# A nanobody on the helical face of an aldolase

The surface covered by this nanobody is mostly helical, with charged side chains lying among aromatic and aliphatic ones. It belongs to an aldolase from unclassified Alphaproteobacteria, and the sequence may be just one domain of that protein. No experiment stands behind what follows: structures and binding effects alike are computed.

Target: MNGFTRRERAFEAKFLHDEELKFRINTKRNHLFGLWAAGLLGYKSEKAERYIAEVILADCQKTHEDDVLHKVLRDLKAAKIKISEHRIRKELGKCWEAACEMVMNDKEL

Starting nanobody: DVQLQESGGGLVQAGGSLRLSCAASGSTSIFIYQGWWRQAPGKEREFVARIIASAYTKLADSVKGRFTISIDSAENTLALQMNRLKPEDTAVYYCFADGFNRYWGQGTQVTVSS

Predicted starting complex, target first:
């Protein structure tokens, strides 16, 4: 068993029992996802940063209509960006994987 | 580079109160989250509280009802109001601010005597 596999299992065990680790991973995912969506919307600089904050806040609000995917889908549709929901879900999954790797490699969890 | 500085720590008797503050300086960055962690000697660092966009808060179960986290709008500084302090609250308290990267303060000691 290599060190990667043991580290991965230790991370998964800690993830199940650490609410703030879950929060940090989800937050980083939403940051990456919001950045991607802001790029499609043509937002730059401060406007992109404000949009990213909106995406993260959508995940923090506890309502059925405020999840991250639905917010981004609505925003892209309103801006007449032609992109399928399947492609948006795929990007969210990529952002999740990237967020997990970033948090796993961060020594200051 | 962002620098965070805590203030307001000190020695207090059990049942007492303290108010911690955290000021940020340096490069401009978006801070979506700000909060506090603490570390007692020989123990792992433990989450205390966070605030998102000056409104949405979460506190650790061990401090709910006793601690309040807020942003001082006049000074734009992070604050932690700590009431009904217990000896178990003794720790170094660190503020953090999270943009794309997370930044930490140097810590301020809080000591609660019985």
């Amino acid at each position: 068993m290599n060190g990667f596999t043991r580290r991965e299992r230790a991370f998964e065990a800690k993830f199940l029992h650490d609410e703030e680790l879950k929060f940090r991973i989800n937050t980083k995912r939403n940051h990456l996802f919001g950045l991607w969506a802001a790029g499609l919307l043509g937002y730059k600089s401060e406007k992109a940063e404000r949009y990213i904050a909106e995406v993260i806040l959508a995940d923090c609000q506890k309502t059925h209509e405020d999840d991250v995917l639905h917010k981004v889908l609505r925003d892209l549709k309103a801006a007449k960006i032609k992109i399928s929901e399947h492609r948006i879900r795929k990007e969210l999954g990529k952002c999740w994987e990237a967020a997990c790797e970033m948090v796993m490699n961060d020594k200051e969890l | 580079d962002v620098q965070l500085q805590e203030s307001g720590g000190g020695l207090v008797q059990a049942g007492g109160s303290l108010r911690l503050s955290c000021a940020a300086s340096g490069s401009t960055s978006i801070f979506i989250y700000q909060g506090w962690w603490r570390q007692a000697p020989g123990k792992e660092r433990e989450f205390v509280a966070r605030i998102i966009a000056s409104a949405y808060t979460k506190l650790a179960d061990s401090v709910k009802g006793r601690f309040t986290i807020s942003i001082d709008s006049a000074e734009n500084t992070l604050a932690l109001q700590m009431n009904r302090l217990k000896p178990e609250d003794t720790a170094v308290y660190y503020c953090f601010a999270d943009g794309f990267n997370r930044y930490w303060g140097q810590g301020t000691q809080v000591t609660v005597s019985s």

Numbering runs sequentially along each chain and follows no antibody scheme. Each step mutates the binder and is compared with the incumbent, the best design so far. CDR1, CDR2 and CDR3 are the nanobody's variable loops.

## The CDR3 tip and the base of CDR2

Q: Step 1 makes F100→W in CDR3. What does the larger ring do?

A: The design is predicted to bind better and becomes the incumbent. Tryptophan keeps phenylalanine's backbone hydrogen bond to target K28 and its contacts with H31 and L32, while trading M102 for L35. Binder G99 also gains a backbone hydrogen bond to K28. The broader ring probably covers this largely nonpolar patch more fully.

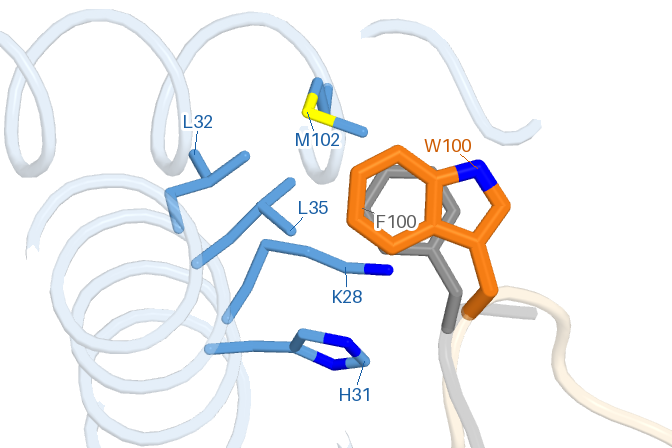
F100→W beside target K28, H31, L32, L35 and M102, with the old side chain gray, the new one orange and the target's residues blue. Dashes in these pictures mark polar contacts in a single prediction; some don't hold up in repeat predictions, and the text doesn't count them.

Q: Step 2 tries R50→K at the base of CDR2. Are the two positive residues interchangeable?

A: Computed binding goes down sharply, so arginine stays. It forms a salt bridge with target E20 and lies against F23, whereas the lysine design cannot be placed reliably. Charge alone seems insufficient, perhaps because arginine's flat guanidinium group offers reach and hydrogen-bonding geometry that lysine lacks.

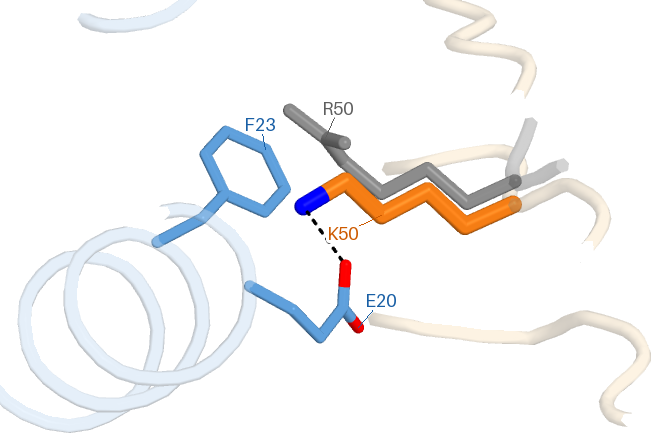
R50→K with target E20 and F23.

Q: What follows from W100→K in step 3?

A: Predicted affinity is lower, and W100 is retained. The new complex is too uncertain to describe, but the mutation removes the ring that covers target H31, L32 and L35. A flexible, charged chain is presumably a poor match for those leucines.

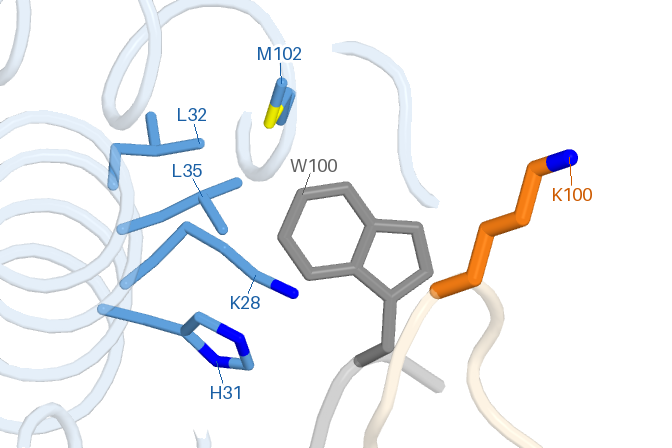
W100→K with target K28, H31, L32, L35 and M102.

Q: Step 4 moves one position back, to G99→F. How does a ring fare here?

A: Predicted binding is greatly reduced, and the mutation is dropped. Glycine hydrogen-bonds to target K28 through its backbone; with phenylalanine, no dependable arrangement emerges. There may be no room for a large side chain, or the loop may need a bend that glycine adopts easily.

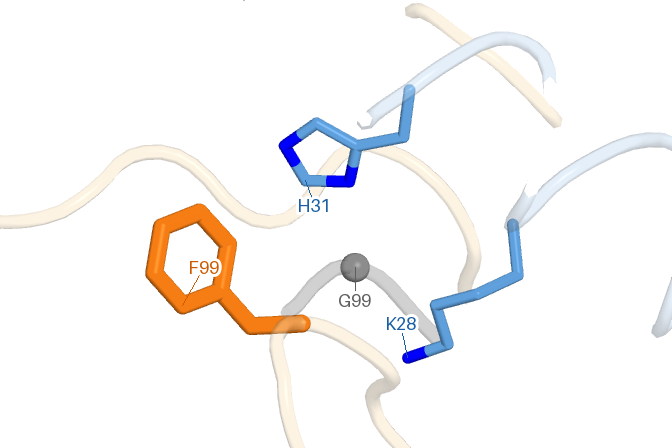
G99→F with target K28 and H31.

## Across the three loops

Q: Step 5 combines Y33→R in CDR1 with Y56→R in CDR2. What happens?

A: The pair is predicted to bind worse, so both tyrosines remain. Binder Y33 rests against target F23 and T27, and Y56 against L57, while the double mutant has no trustworthy placement. Putting charges against these uncharged surfaces is a plausible cost, though the two mutations cannot be judged separately.

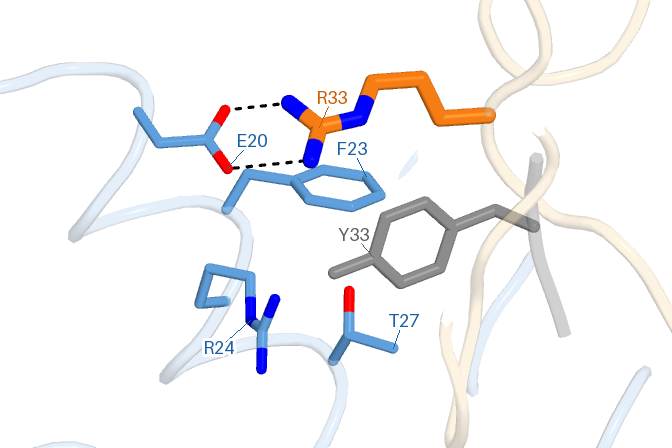
Y33→R with target E20, F23, R24 and T27.

Q: Step 6 shrinks a CDR1 side chain with I30→S. Does it matter?

A: Computed binding goes up, and S30 joins the incumbent. Although I30 meets target E49 in the starting design, neither it nor serine holds a steady contact in this comparison. Binder W100 does gain contact with target M102, but the contacts at position 30 leave the result unexplained.

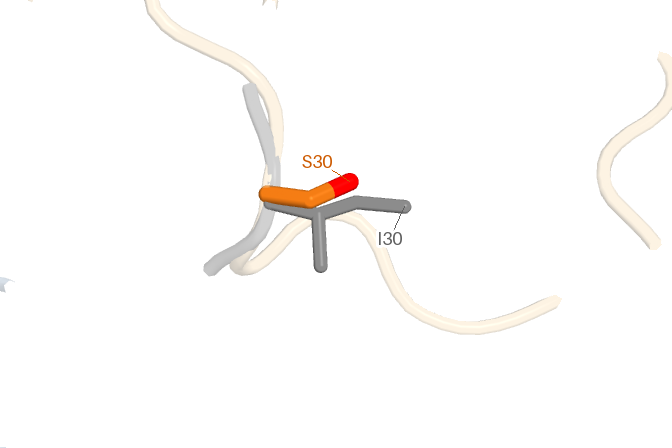
I30→S, with no target residue close enough to be drawn.

Q: Step 7 pairs A55→V in CDR2 with G99→R in CDR3. Where does that leave the design?

A: Predicted affinity is much lower, and neither mutation is kept. Binder A55 has no lasting contact, whereas G99 hydrogen-bonds to target K28, and the mutant cannot be positioned with confidence. The result resembles that of G99→F, making a bulky residue at 99 the suspect, but valine may contribute too.

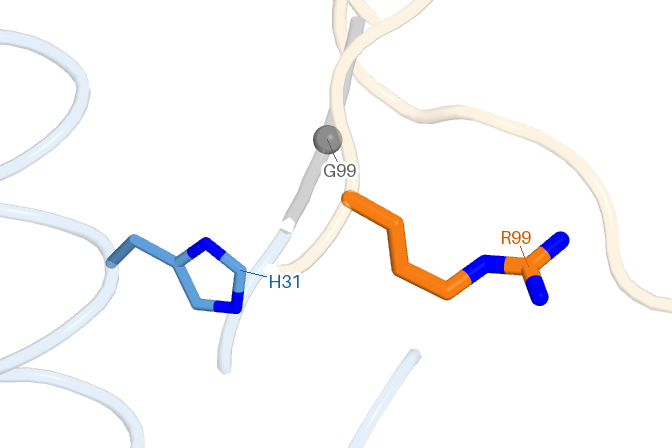
G99→R with target H31.

Q: What comes of I32→T in CDR1 together with Y56→L in CDR2, in step 8?

A: Predicted binding is improved, and both mutations carry forward. Threonine, branched like isoleucine but smaller and more polar, preserves the contact with target I56. At binder position 56, tyrosine's contact with L57 gives way to leucine's faint brush with L57, C60 and Q61. This step alone cannot say which mutation helps.

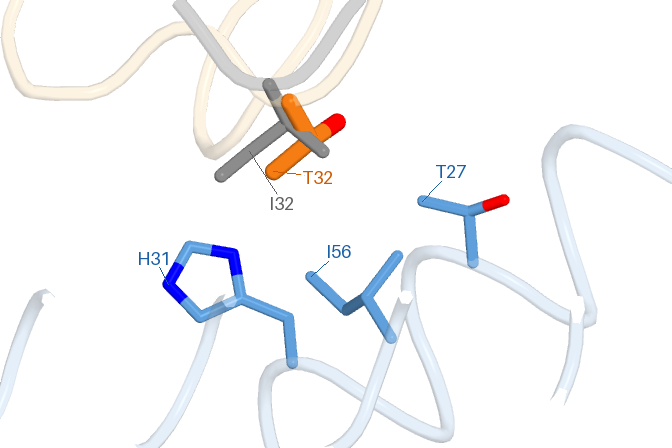
I32→T with target T27, H31 and I56.

Q: Step 9 reverses one of those with L56→Y. What is the effect?

A: The design is predicted to bind better, making it the new incumbent. Where leucine only grazes the surface, tyrosine settles against target L57 and C60 and hydrogen-bonds to Q61. Binder T32 also gains contact with target H31, binder Y33 with R24, and binder I52 with I56.

This design differs from the step 6 incumbent only by I32→T, so threonine earns credit of its own. Its smaller size may let the loop fit more closely.

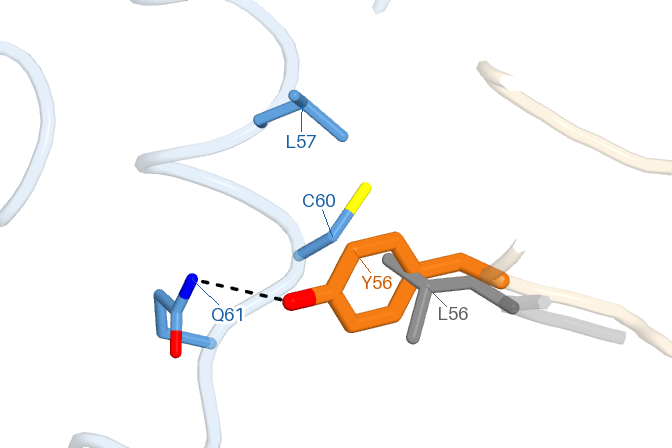
L56→Y with target L57, C60 and Q61.

## CDR3's charged positions and the CDR2 turn

Q: Step 10 lengthens a CDR3 side chain by one carbon with D98→E. Is that enough to register?

A: Predicted affinity is higher, and E98 enters the incumbent. Aspartate forms a salt bridge with target R24. Glutamate keeps it, lies along R24 and bridges to K28 as well, although binder Y33 loses its contact with R24. The extra length apparently lets one carboxylate serve positive residues a helical turn apart.

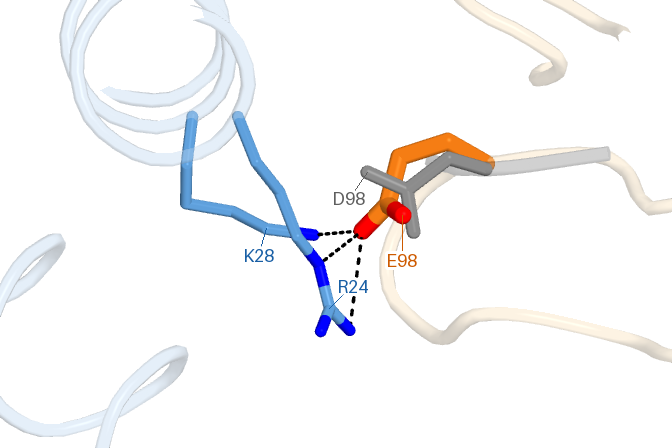
D98→E with target R24 and K28.

Q: Step 11 tests A55→V by itself. What does it do alone?

A: Computed binding goes down, so alanine stays. Valine gains only a glancing touch on target L57, where alanine has no steady contact. Meanwhile binder R50 loses its close packing with E20, so the branched side chain may shift CDR2 unfavorably. The drop is milder than in step 7, consistent with G99→R adding to the loss there.

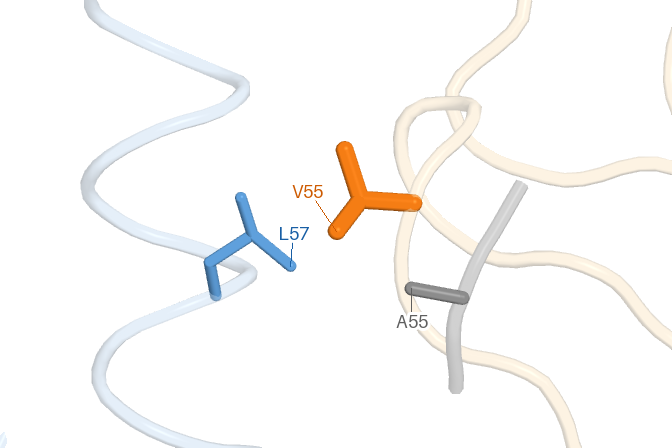
A55→V with target L57.

Q: Step 12 makes R102→H in CDR3. How does the shorter, mostly neutral residue fare?

A: This design is predicted to bind far worse and is set aside. Arginine lies against target R24 despite their like charges. Histidine contacts D106 and E108 instead, and binder E98 loses its packing with R24. Arginine side chains can stack, and the nearby E98 may offset their repulsion, so an apparent charge clash need not be a defect.

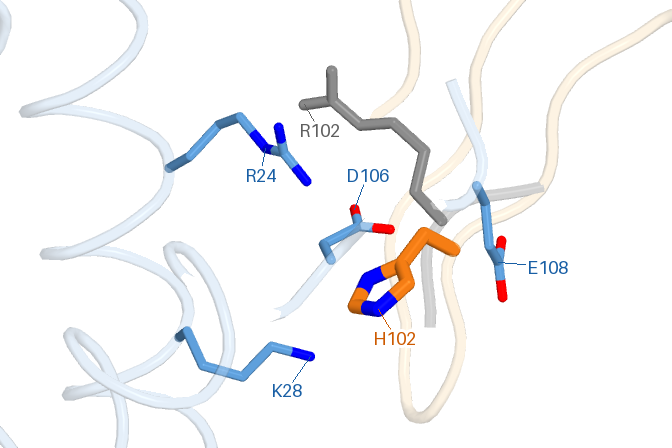
R102→H with target R24, K28, D106 and E108.

## CDR1 and CDR2 along the target helices

Q: Step 13 puts a nonpolar residue into CDR1 with S30→L. Which way does it go?

A: Predicted binding is essentially unchanged, and the incumbent keeps S30. Serine by now lightly touches target H31 and E49. Leucine makes fuller contact with target E49 and I52, but binder S29 loses its hydrogen bond to E49. The gain and the loss may cancel.

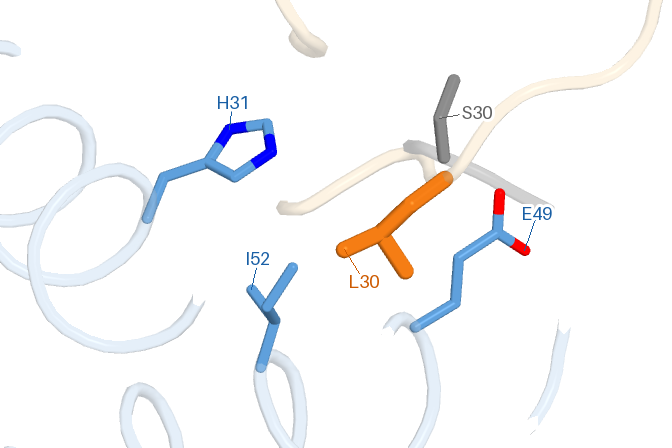
S30→L with target H31, E49 and I52.

Q: What about A53→L in the binder's CDR2, in step 14?

A: Predicted affinity stays about level, so alanine remains. It touches target L57, whereas leucine also reaches the target's A53 and I56, and binder K58 gains a salt bridge with E20. These additions do not explain the flat result, a reminder that more contact need not mean higher computed affinity.

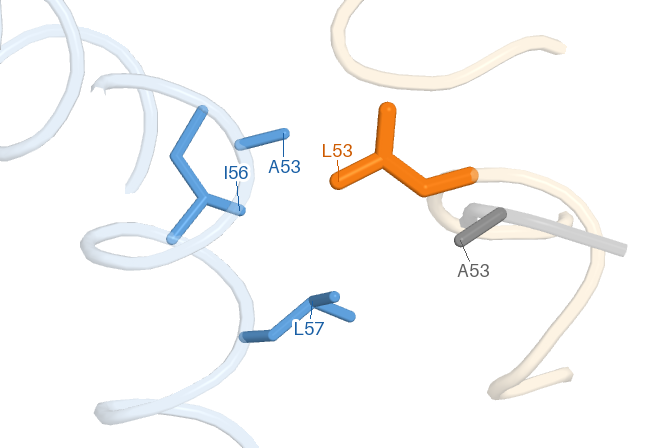
Binder A53→L with target A53, I56 and L57.

Q: Step 15 removes a hydroxyl with Y56→F. Does the design notice?

A: Computed binding hardly moves, and Y56 is retained. In this incumbent, tyrosine contacts target L57 and C60 without the earlier hydrogen bond to Q61. Phenylalanine touches all three, while binder W37 loses contact with E20. Taken with the leucine comparison, this suggests that the ring matters more than the hydroxyl.

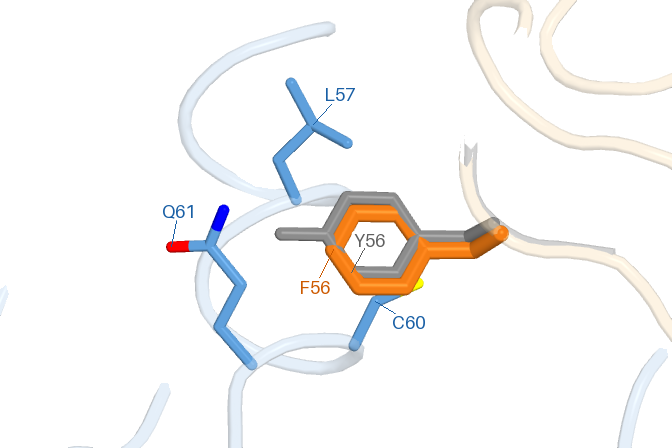
Y56→F with target L57, C60 and Q61.

Q: Step 16 tries R50→F in CDR2. Can a ring stand in for arginine?

A: Predicted binding is strongly reduced, and the incumbent stands. Arginine lies against target E20 and F23 and forms a salt bridge with E20, while the phenylalanine design yields no reliable complex. Lysine offers charge and phenylalanine a flat surface, but this site seems to need arginine's combination of both.

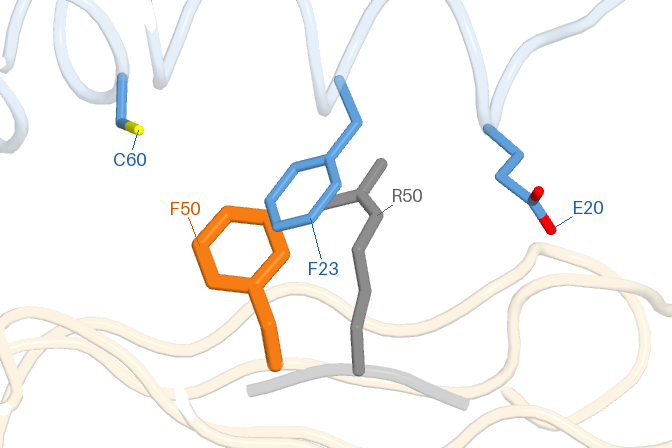
R50→F with target E20, F23 and C60.

## The whole interface

The best design is the incumbent from step 10, carrying I30→S, I32→T, D98→E and F100→W. It is predicted to bind far better than the start, and its interface is modelled with confidence.

Final nanobody: DVQLQESGGGLVQAGGSLRLSCAASGSTSSFTYQGWWRQAPGKEREFVARIIASAYTKLADSVKGRFTISIDSAENTLALQMNRLKPEDTAVYYCFAEGWNRYWGQGTQVTVSS

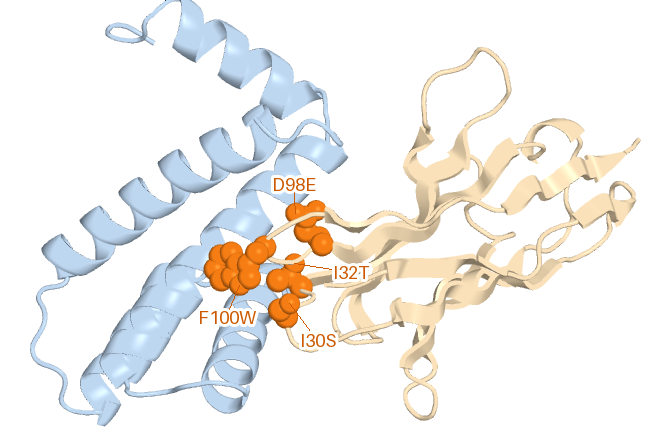
The final complex, with the target pale blue, the binder pale orange and the side chains that differ from the start as orange spheres.

The predictions favor a binder that follows the target helix running from E20 to L35. It wants arginine at binder position 50 for target E20 and F23, glutamate at 98 for R24 and K28, and arginine at 102 beside R24. Glycine at 99 and tryptophan at 100 hydrogen-bond to K28 through their backbones, with the large ring covering H31, L32 and L35.

Toward target I56, L57 and C60, the predictions favor threonine over isoleucine at binder position 32 and an aromatic ring at 56. Serine or leucine serves at 30, and alanine or leucine at 53. Binder S29, Y33 and I52 and framework residues W37, R45, F47 and W104 complete the modelled interface, though none is tested alone.

The changes to avoid, by these predictions, are bulk at 99, lysine at 100, valine at 55, arginines at 33 and 56 together, lysine or phenylalanine at 50, and histidine at 102.